Interviewer: Which target is this, and what does the binder look like at the outset?

Designer: The target is spermidine N(1)-acetyltransferase from Bacteroidota, an enzyme that moves an acetyl group from acetyl-CoA onto spermidine. The chain shown may be one domain of it. The binder is a 76-residue minibinder built from three helices.

Target sequence: MKLLDNEILKLRALEPEDIDMFSLWENDSAYWKQGQTIAPYSRYALKQYIAAAQSDIYETKELKLVIVRICDNQAIGIVDIFNIDHYHSRLEFGILIDPKYKRKGYAIQTIEIVSRYVLDFLHIHQMYCRVSENNEASCLMLEKSGFVRTCVLKDWLRTESGFENVVMYQLIAHNYVD

Starting design: GGRSDDEPLTPTEFAIFLLFAMQMPFSLRHPEFRAKFEERLQKLKELVPSVYELMLEFREAAEAEIAEERARRREQ

Modelled complex:
Amino acid sequence: MKLLDNEILKLRALEPEDIDMFSLWENDSAYWKQGQTIAPYSRYALKQYIAAAQSDIYETKELKLVIVRICDNQAIGIVDIFNIDHYHSRLEFGILIDPKYKRKGYAIQTIEIVSRYVLDFLHIHQMYCRVSENNEASCLMLEKSGFVRTCVLKDWLRTESGFENVVMYQLIAHNYVD
Amino acid sequence: GGRSDDEPLTPTEFAIFLLFAMQMPFSLRHPEFRAKFEERLQKLKELVPSVYELMLEFREAAEAEIAEERARRREQ
């Protein structure tokens, strides 16, 4: 069984060389630079990270995963996982697909890969995300992926011309019993 | 192919590890969640043994940190 891939895409941890490439996707996404700790990517480096008792990986509240197209190993986007709450069994996520690769079904496939691992394997009860109401493409993509629109946060985002609403979308595991 | 204990995880295996490992501190501190965490860890052993082995090392470190925290609270 594959945990973070399908036949077309795989997810992987952020690597040092990815930082330069993803700066082109930054577009006011300073939040991921600011909150991002570059995860050590070798077993030896990881052991040293733990032994130093510094910013503990267990205490990480945010993780970025690179979306990779398998056929040519091309990085096509990022999944951001954050606001992880183990007791209430939920996490928030965001997804960014490089504009060159949009409208190819990659976002939907990525969500299927992540939700299978997070909901079905890790037994986290739900995933949620918050999207600008004006981002019609993202709203449609989430709905096609099985997310349900559950609330609207009015005037949640300041913009140049005023304010705009944010919509909350939730994907809840099917094993829920009323 | 064949991997030794000293070989690095692939970037995908490392992502699997990171997301799994984030559940550990909470699960180990709460007995009602520990059993379910252990069940998932056994499934991981069958699917991705390299990640499972690393999880065991992290488990030891997490248990030590929990014990240290408990000692600190008793001193207050």

Nobody has tested any of this at the bench: the structures are computed, and every effect on binding is a model's prediction.

Interviewer: How does the starting design sit on the target?

Designer: Helix 1 does most of the work. Its Phe14, Ile16, Leu19 and Phe20 pack against a largely greasy surface that includes the target's Leu3, Leu4, Pro40, Leu46, Leu63, Tyr117, Phe121 and Leu122. Polar side chains work among them: binder Thr12 hydrogen-bonds to the backbone of target Leu11, and binder Gln23 to that of target Leu122. Helix 2 adds Leu44 and Leu47 against target Phe121, plus Arg40, which hydrogen-bonds to the Leu122 backbone. On helix 3, binder Leu54 meets target Leu46, and Glu57 forms a salt bridge with target Arg43. This is the first reference.

Interviewer: Step one makes four substitutions: Thr12Ser, Gln23Tyr, Leu54Asp and Ala62Leu. What happens?

Designer: The variant is predicted to bind worse, so the reference stays. Ser12 loses the hydrogen bond to the Leu11 backbone. Tyr23 still packs on target His86 but gives up both its packing and its hydrogen bond at Leu122. Asp54 no longer holds target Leu46, and Leu62 turns from target Tyr58 to Ala53. A likely factor is that a charged aspartate is a poor partner for a greasy leucine, though the four changes can't be separated.

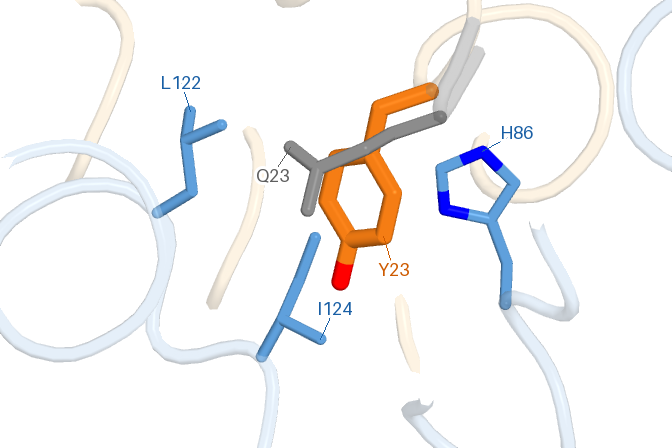
Binder Gln23Tyr beside target His86, Leu122 and Ile124, with the old side chain in gray, the new one in orange and target residues in blue. Throughout, dashed lines are the polar contacts of just the one model drawn; only those that persist from model to model count as bonds in the text.

Interviewer: Step two tries Thr12Asn, Phe14Arg, Phe20Leu and Glu53Ala on that same reference.

Designer: Predicted affinity is essentially unchanged, and the reference stays. Asn12 now hydrogen-bonds to the backbones of both Leu4 and Leu11 on the target. Arg14 gains a salt bridge with target Glu15 but drops Ala39, Pro40 and Leu46, while Leu20 keeps Leu122 and loses Phe121. Glu53 only grazed target Arg43, so alanine gives up little there. Perhaps the new polar contacts offset the lost greasy ones.

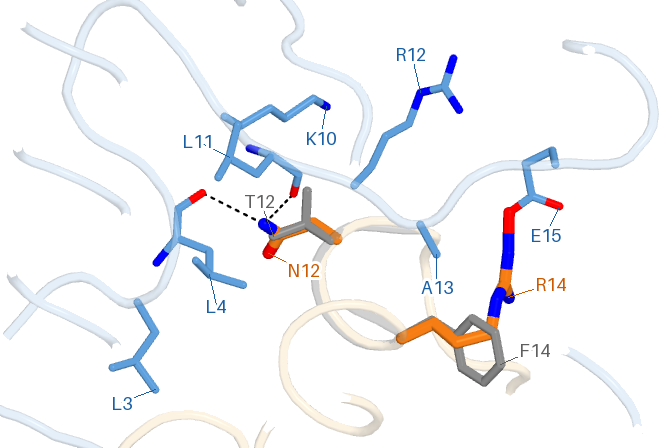
Binder Thr12Asn and Phe14Arg, shown with target Leu3, Leu4, Lys10, Leu11, Arg12, Ala13 and Glu15.

Interviewer: Step three is a pair, Phe20Leu and Val48Ala. Does it help?

Designer: No, the predicted effect is negative, and the reference holds. Leu20 again keeps target Leu122 but not Phe121, and Ala48 no longer reaches target Leu3. Binder Phe58 and Ala62 also lose their packing on target Tyr58. Both new side chains are smaller, which probably leaves the greasy surface less well covered.

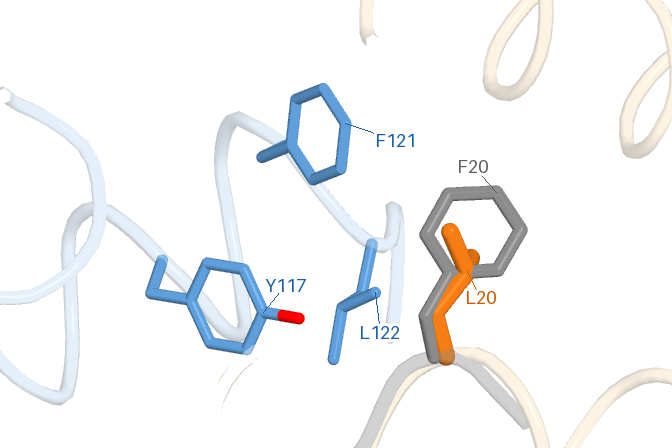
Binder Phe20Leu near target Tyr117, Phe121 and Leu122.

Interviewer: Step four combines Glu7Trp, Thr12Asn, Glu53Ala and Glu65His. Where does that land?

Designer: It is predicted to bind better, and all four substitutions carry forward into a new reference. Trp7 packs on target Arg43 and Leu46, where Glu7 had only brushed Arg43. Asn12 again bonds to the backbones of Leu4 and Leu11, and His65 packs on target Ser55. Ala53 makes no steady contact. A large aromatic ring at position 7 plausibly adds useful surface, but no variant isolates any of the four.

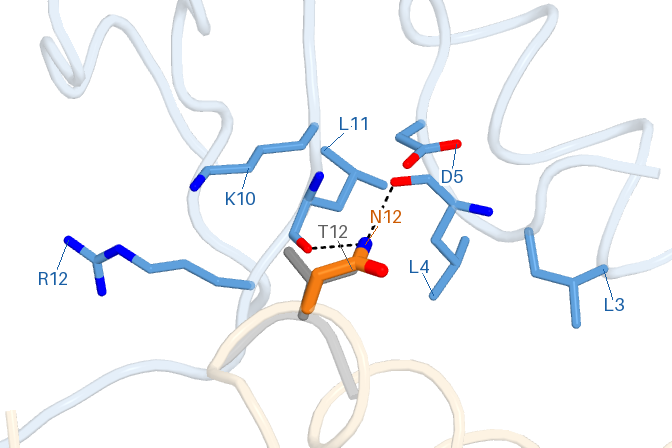
Binder Thr12Asn with target Leu3, Leu4, Asp5, Lys10, Leu11 and Arg12.

Interviewer: From the new reference, step five substitutes Asn12Ile, Gln23Met, Arg40Lys and Glu57Met.

Designer: Predicted affinity decreases sharply, so the substitutions are dropped. Ile12 packs on target Lys10 and loses both backbone hydrogen bonds. Met23 still packs on His86 and Leu122 but can't keep the hydrogen bond to the Leu122 backbone. Lys40 preserves every contact Arg40 had, and Met57 merely skims target Ile50. The likeliest cost is replacing two hydrogen-bonding side chains with greasy ones.

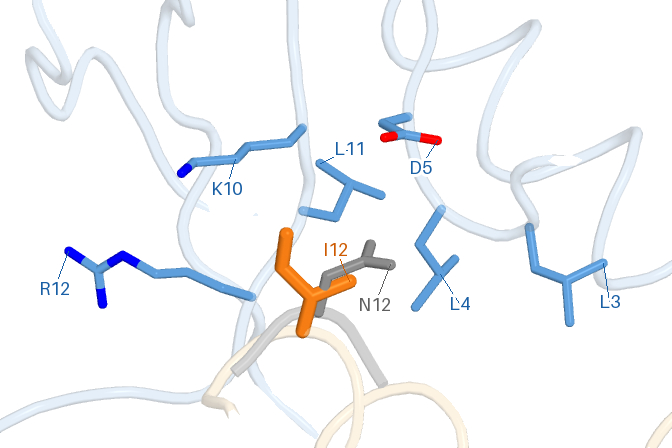
Binder Asn12Ile with target Leu3, Leu4, Asp5, Lys10, Leu11 and Arg12.

Interviewer: Step six puts polar side chains at two positions: Leu18Gln and Val48Asn.

Designer: This one is expected to be a stronger binder, and both substitutions join the reference. Gln18 still packs on target Leu63, as Leu18 did. Val48 had only a faint touch on target Leu3, and Asn48 has no steady contact. Nearby, binder Phe14 regains Pro40 and Leu19 picks up Leu122. The contacts don't really account for the gain, nor do they say which substitution matters.

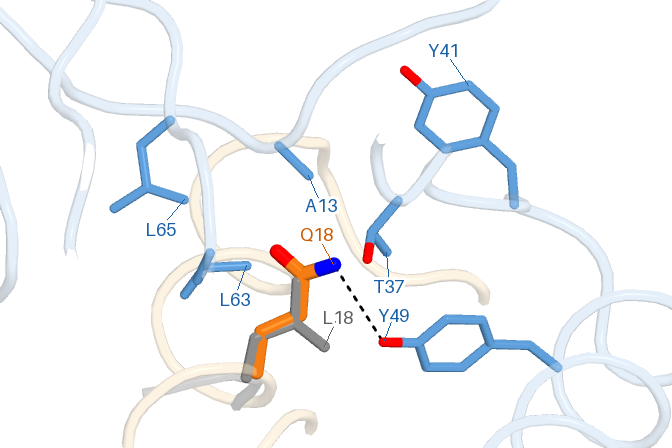
Binder Leu18Gln with target Ala13, Thr37, Tyr41, Tyr49, Leu63 and Leu65.

Interviewer: Step seven brings in Asn12Asp, Phe20His, Leu54Ile and Phe58Trp. How does the model respond?

Designer: Badly: the variant is predicted to bind far worse, and the reference stays. The model finds no placement worth trusting, so the new side chains have no contacts to read. At stake in the reference are Asn12's bonds to the Leu4 and Leu11 backbones, Phe20's packing on Phe121 and Leu122, and Leu54's on Leu46. One suspect is Asp12, since it adds a negative charge, but nothing isolates it.

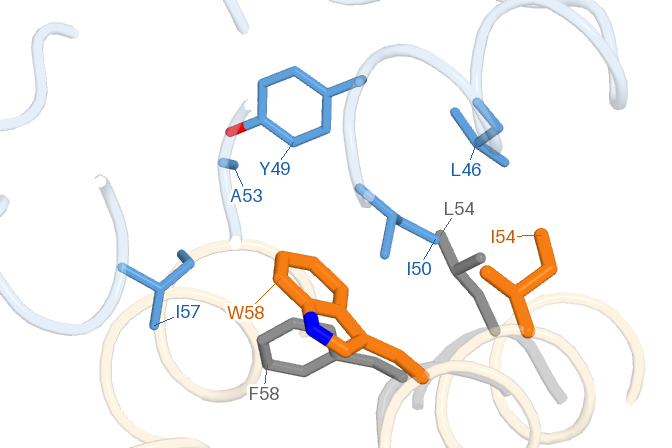
Binder Phe58Trp and Leu54Ile laid onto the earlier design's pose, with target Leu46, Tyr49, Ile50, Ala53 and Ile57.

Interviewer: Step eight tests Phe14Lys with Phe20Leu.

Designer: The result is expected to be a weaker binder, and the reference is kept. Lys14 forms a salt bridge with target Glu15 and still packs on Ala13, but it leaves Pro40. Leu20 keeps both Phe121 and Leu122 this time. It seems the salt bridge doesn't make up for the lost aromatic ring; with Arg14 in step two, a similar trade came out level alongside other changes.

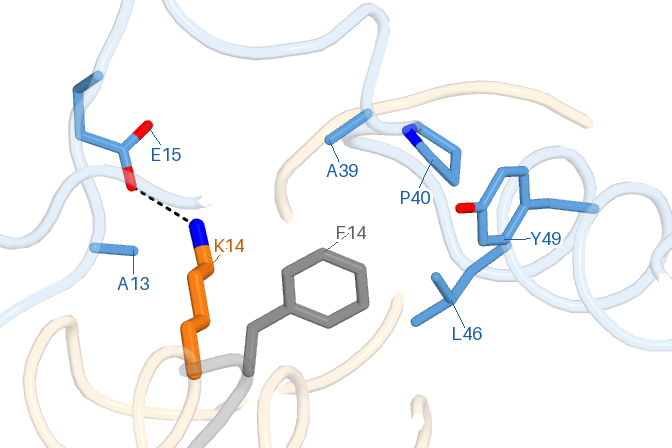
Binder Phe14Lys with target Ala13, Glu15, Ala39, Pro40, Leu46 and Tyr49.

Interviewer: In step nine, Phe20Leu comes with Met22Gln. What does that do?

Designer: The predicted effect is strongly negative, so neither is adopted. Gln22 looks good on paper: it adds a hydrogen bond to the backbone of target Thr60, and position 22 keeps its packing on Leu63 and its own backbone bond to His86. Leu20, however, loses Phe121, and binder Phe14 and Leu19 lose Pro40 and Leu122. The smaller, non-aromatic Leu20 may be part of the reason, but the contacts alone don't explain so large a drop.

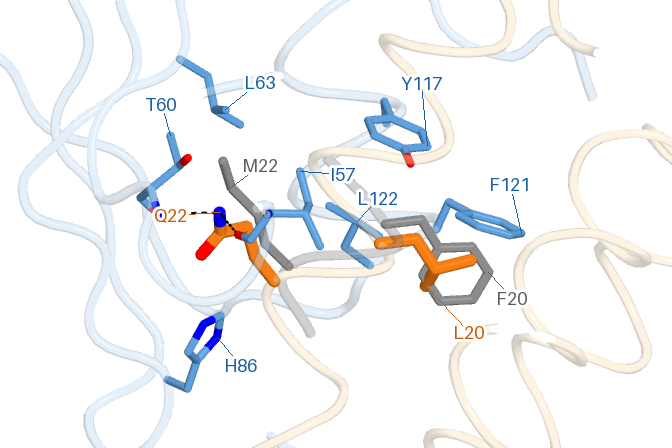
Binder Met22Gln and Phe20Leu with target Ile57, Thr60, Leu63, His86, Tyr117, Phe121 and Leu122.

Interviewer: Step ten has Ala15Arg, Gln23Met, Phe26Trp and His65Phe.

Designer: Predicted affinity falls steeply, and the reference is unchanged. Again the model offers no reliable pose. In the reference, Ala15 sits against target Arg12 and Leu65, Gln23 bonds to the Leu122 backbone, Phe26 packs on His86 and Tyr87, and His65 packs on Tyr58. A long, positively charged arginine beside target Arg12 is a plausible source of trouble, though the others can't be cleared.

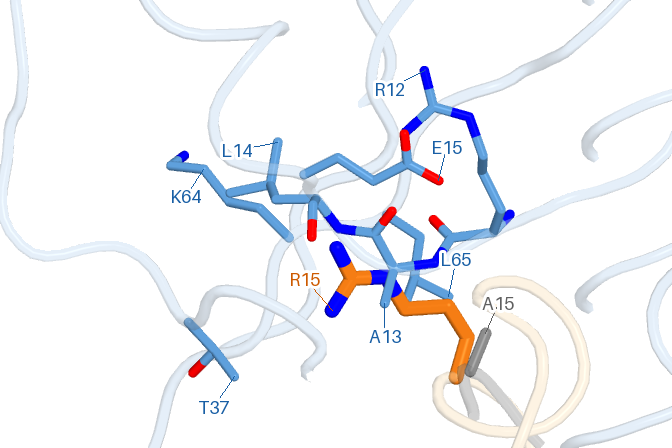
Binder Ala15Arg laid onto the earlier design's pose, with target Arg12, Ala13, Leu14, Glu15, Thr37, Lys64 and Leu65.

Interviewer: And step eleven, with Pro8Asn, Phe14Trp, Leu44Pro and Leu47Ala?

Designer: It is predicted to bind much worse, so the reference remains. Trp14 swaps Ala13 and Pro40 for Arg43 and Leu46. Pro44 hardly meets target Phe121, and Ala47 loses Met1, Leu3 and Phe121 altogether. Position 8 has no steady contact before or after. Alanine is probably too small to fill leucine's place at 47, and proline tends to disrupt a helix.

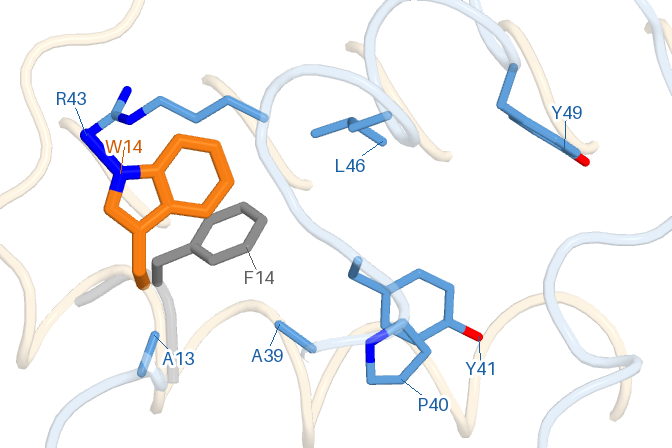
Binder Phe14Trp with target Ala13, Ala39, Pro40, Tyr41, Arg43, Leu46 and Tyr49.

Interviewer: Step twelve is Asn12Leu with His65Asn.

Designer: The pair is expected to be a weaker binder and isn't carried forward. Leu12 packs on target Leu4 and Asp5, but both backbone hydrogen bonds go. Asn65 trades packing on Tyr58 for a hydrogen bond to Ser55. The simplest reading is that leucine's side chain cannot hydrogen-bond, so added packing comes at the expense of polar contacts.

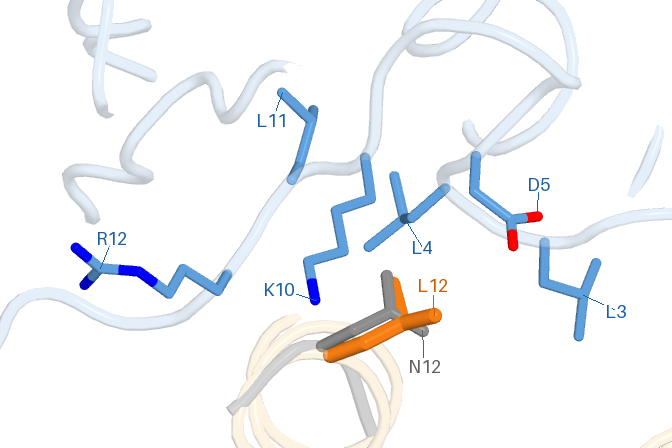
Binder Asn12Leu with target Leu3, Leu4, Asp5, Lys10, Leu11 and Arg12.

Interviewer: Step thirteen substitutes Pro8Val, Pro11Leu, Phe20Val and Leu44Met.

Designer: The predicted effect is negative, and the reference stands. Some contacts actually grow: Leu11 keeps Arg12 and the backbone bond to Ala13 while adding Glu15 and Tyr41, and Met44 adds Leu3 to Phe121. Val8 touches nothing steadily. Val20 holds Leu122 but loses Phe121, perhaps because it is smaller and has no ring.

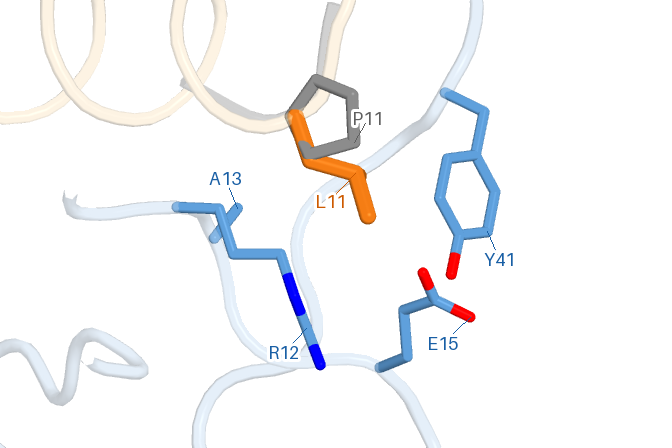
Binder Pro11Leu with target Arg12, Ala13, Glu15 and Tyr41.

Interviewer: Step fourteen combines Asp6Phe, Asn12Thr, Phe20Val and His65Glu.

Designer: It is predicted to bind far worse, and the reference is retained. No dependable pose emerges, so the new contacts are unknown. Thr12 and Glu65 simply restore starting residues, which the starting design accommodates, so suspicion leans towards Phe6 or Val20. Asp6 had no steady contact to lose, whereas Phe20 packed on Phe121 and Leu122.

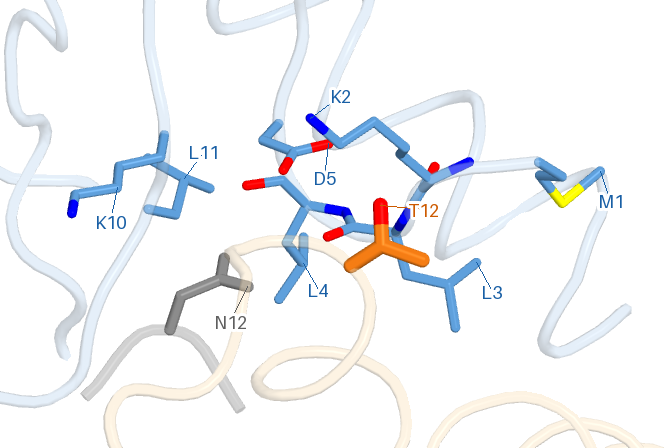
Binder Asn12Thr laid onto the earlier design's pose, with target Met1, Lys2, Leu3, Leu4, Asp5, Lys10 and Leu11.

Interviewer: Step fifteen: Phe14Met, Arg29Lys, Leu44Gln and Ile66Leu?

Designer: Predicted affinity drops heavily, and nothing is adopted. The binder shifts on the target. Met14 keeps Ala13 but loses Pro40, while Gln44 still packs on Phe121. Positions 29 and 66 make no steady contact either way. With the shift, Asn12 loses its bond to Leu4, Ile16 its packing on Tyr117, and Phe20 its packing on Phe121. Swapping a greasy leucine for polar glutamine may contribute, but the cause of the shift isn't clear.

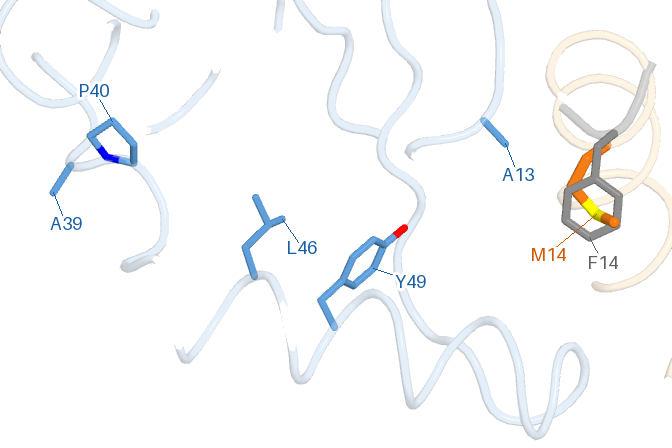
Binder Phe14Met with target Ala13, Ala39, Pro40, Leu46 and Tyr49.

Interviewer: Which design finishes on top?

Designer: The one from step six, which is predicted to bind far better than the starting design. It carries Glu7Trp, Thr12Asn, Leu18Gln, Val48Asn, Glu53Ala and Glu65His.

Final design: GGRSDDWPLTPNEFAIFQLFAMQMPFSLRHPEFRAKFEERLQKLKELNPSVYALMLEFREAAEAHIAEERARRREQ

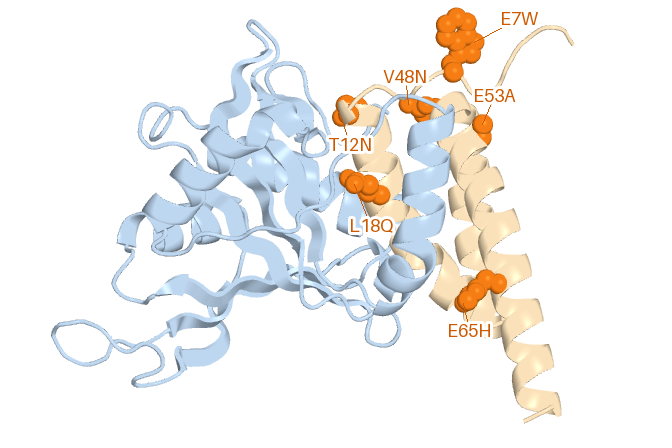
The whole final complex, with the target in pale blue, the binder in pale orange and the side chains that differ from the start as orange spheres.

Interviewer: So what does this target want from a binder?

Designer: The predictions favor a mostly greasy helix 1 with a few well-placed polar side chains. At position 12 they favor asparagine, which reaches the backbones of target Leu4 and Leu11; serine, isoleucine, leucine and aspartate all appear only in losing combinations. At 23, glutamine suits the Leu122 backbone, and neither tyrosine nor methionine keeps that bond where a pose can be read.

Phenylalanine is the safest choice at 20, facing target Phe121 and Leu122: leucine, valine and histidine never feature in a gain. Phenylalanine also looks best at 14, against Ala13 and Pro40, although arginine once came out level in company.

On helix 2, the predictions favor leucine at 44 and 47, against Phe121, and on helix 3, leucine at 54, against Leu46. Polar side chains aren't barred, as Gln18 beside Leu63 shows. What to avoid is trading hydrogen bonds to the target's backbone for grease, shrinking the side chains that face Phe121, or putting proline within helix 2. Most of these substitutions were tried in groups, so each lesson is a lead to test alone, not a rule.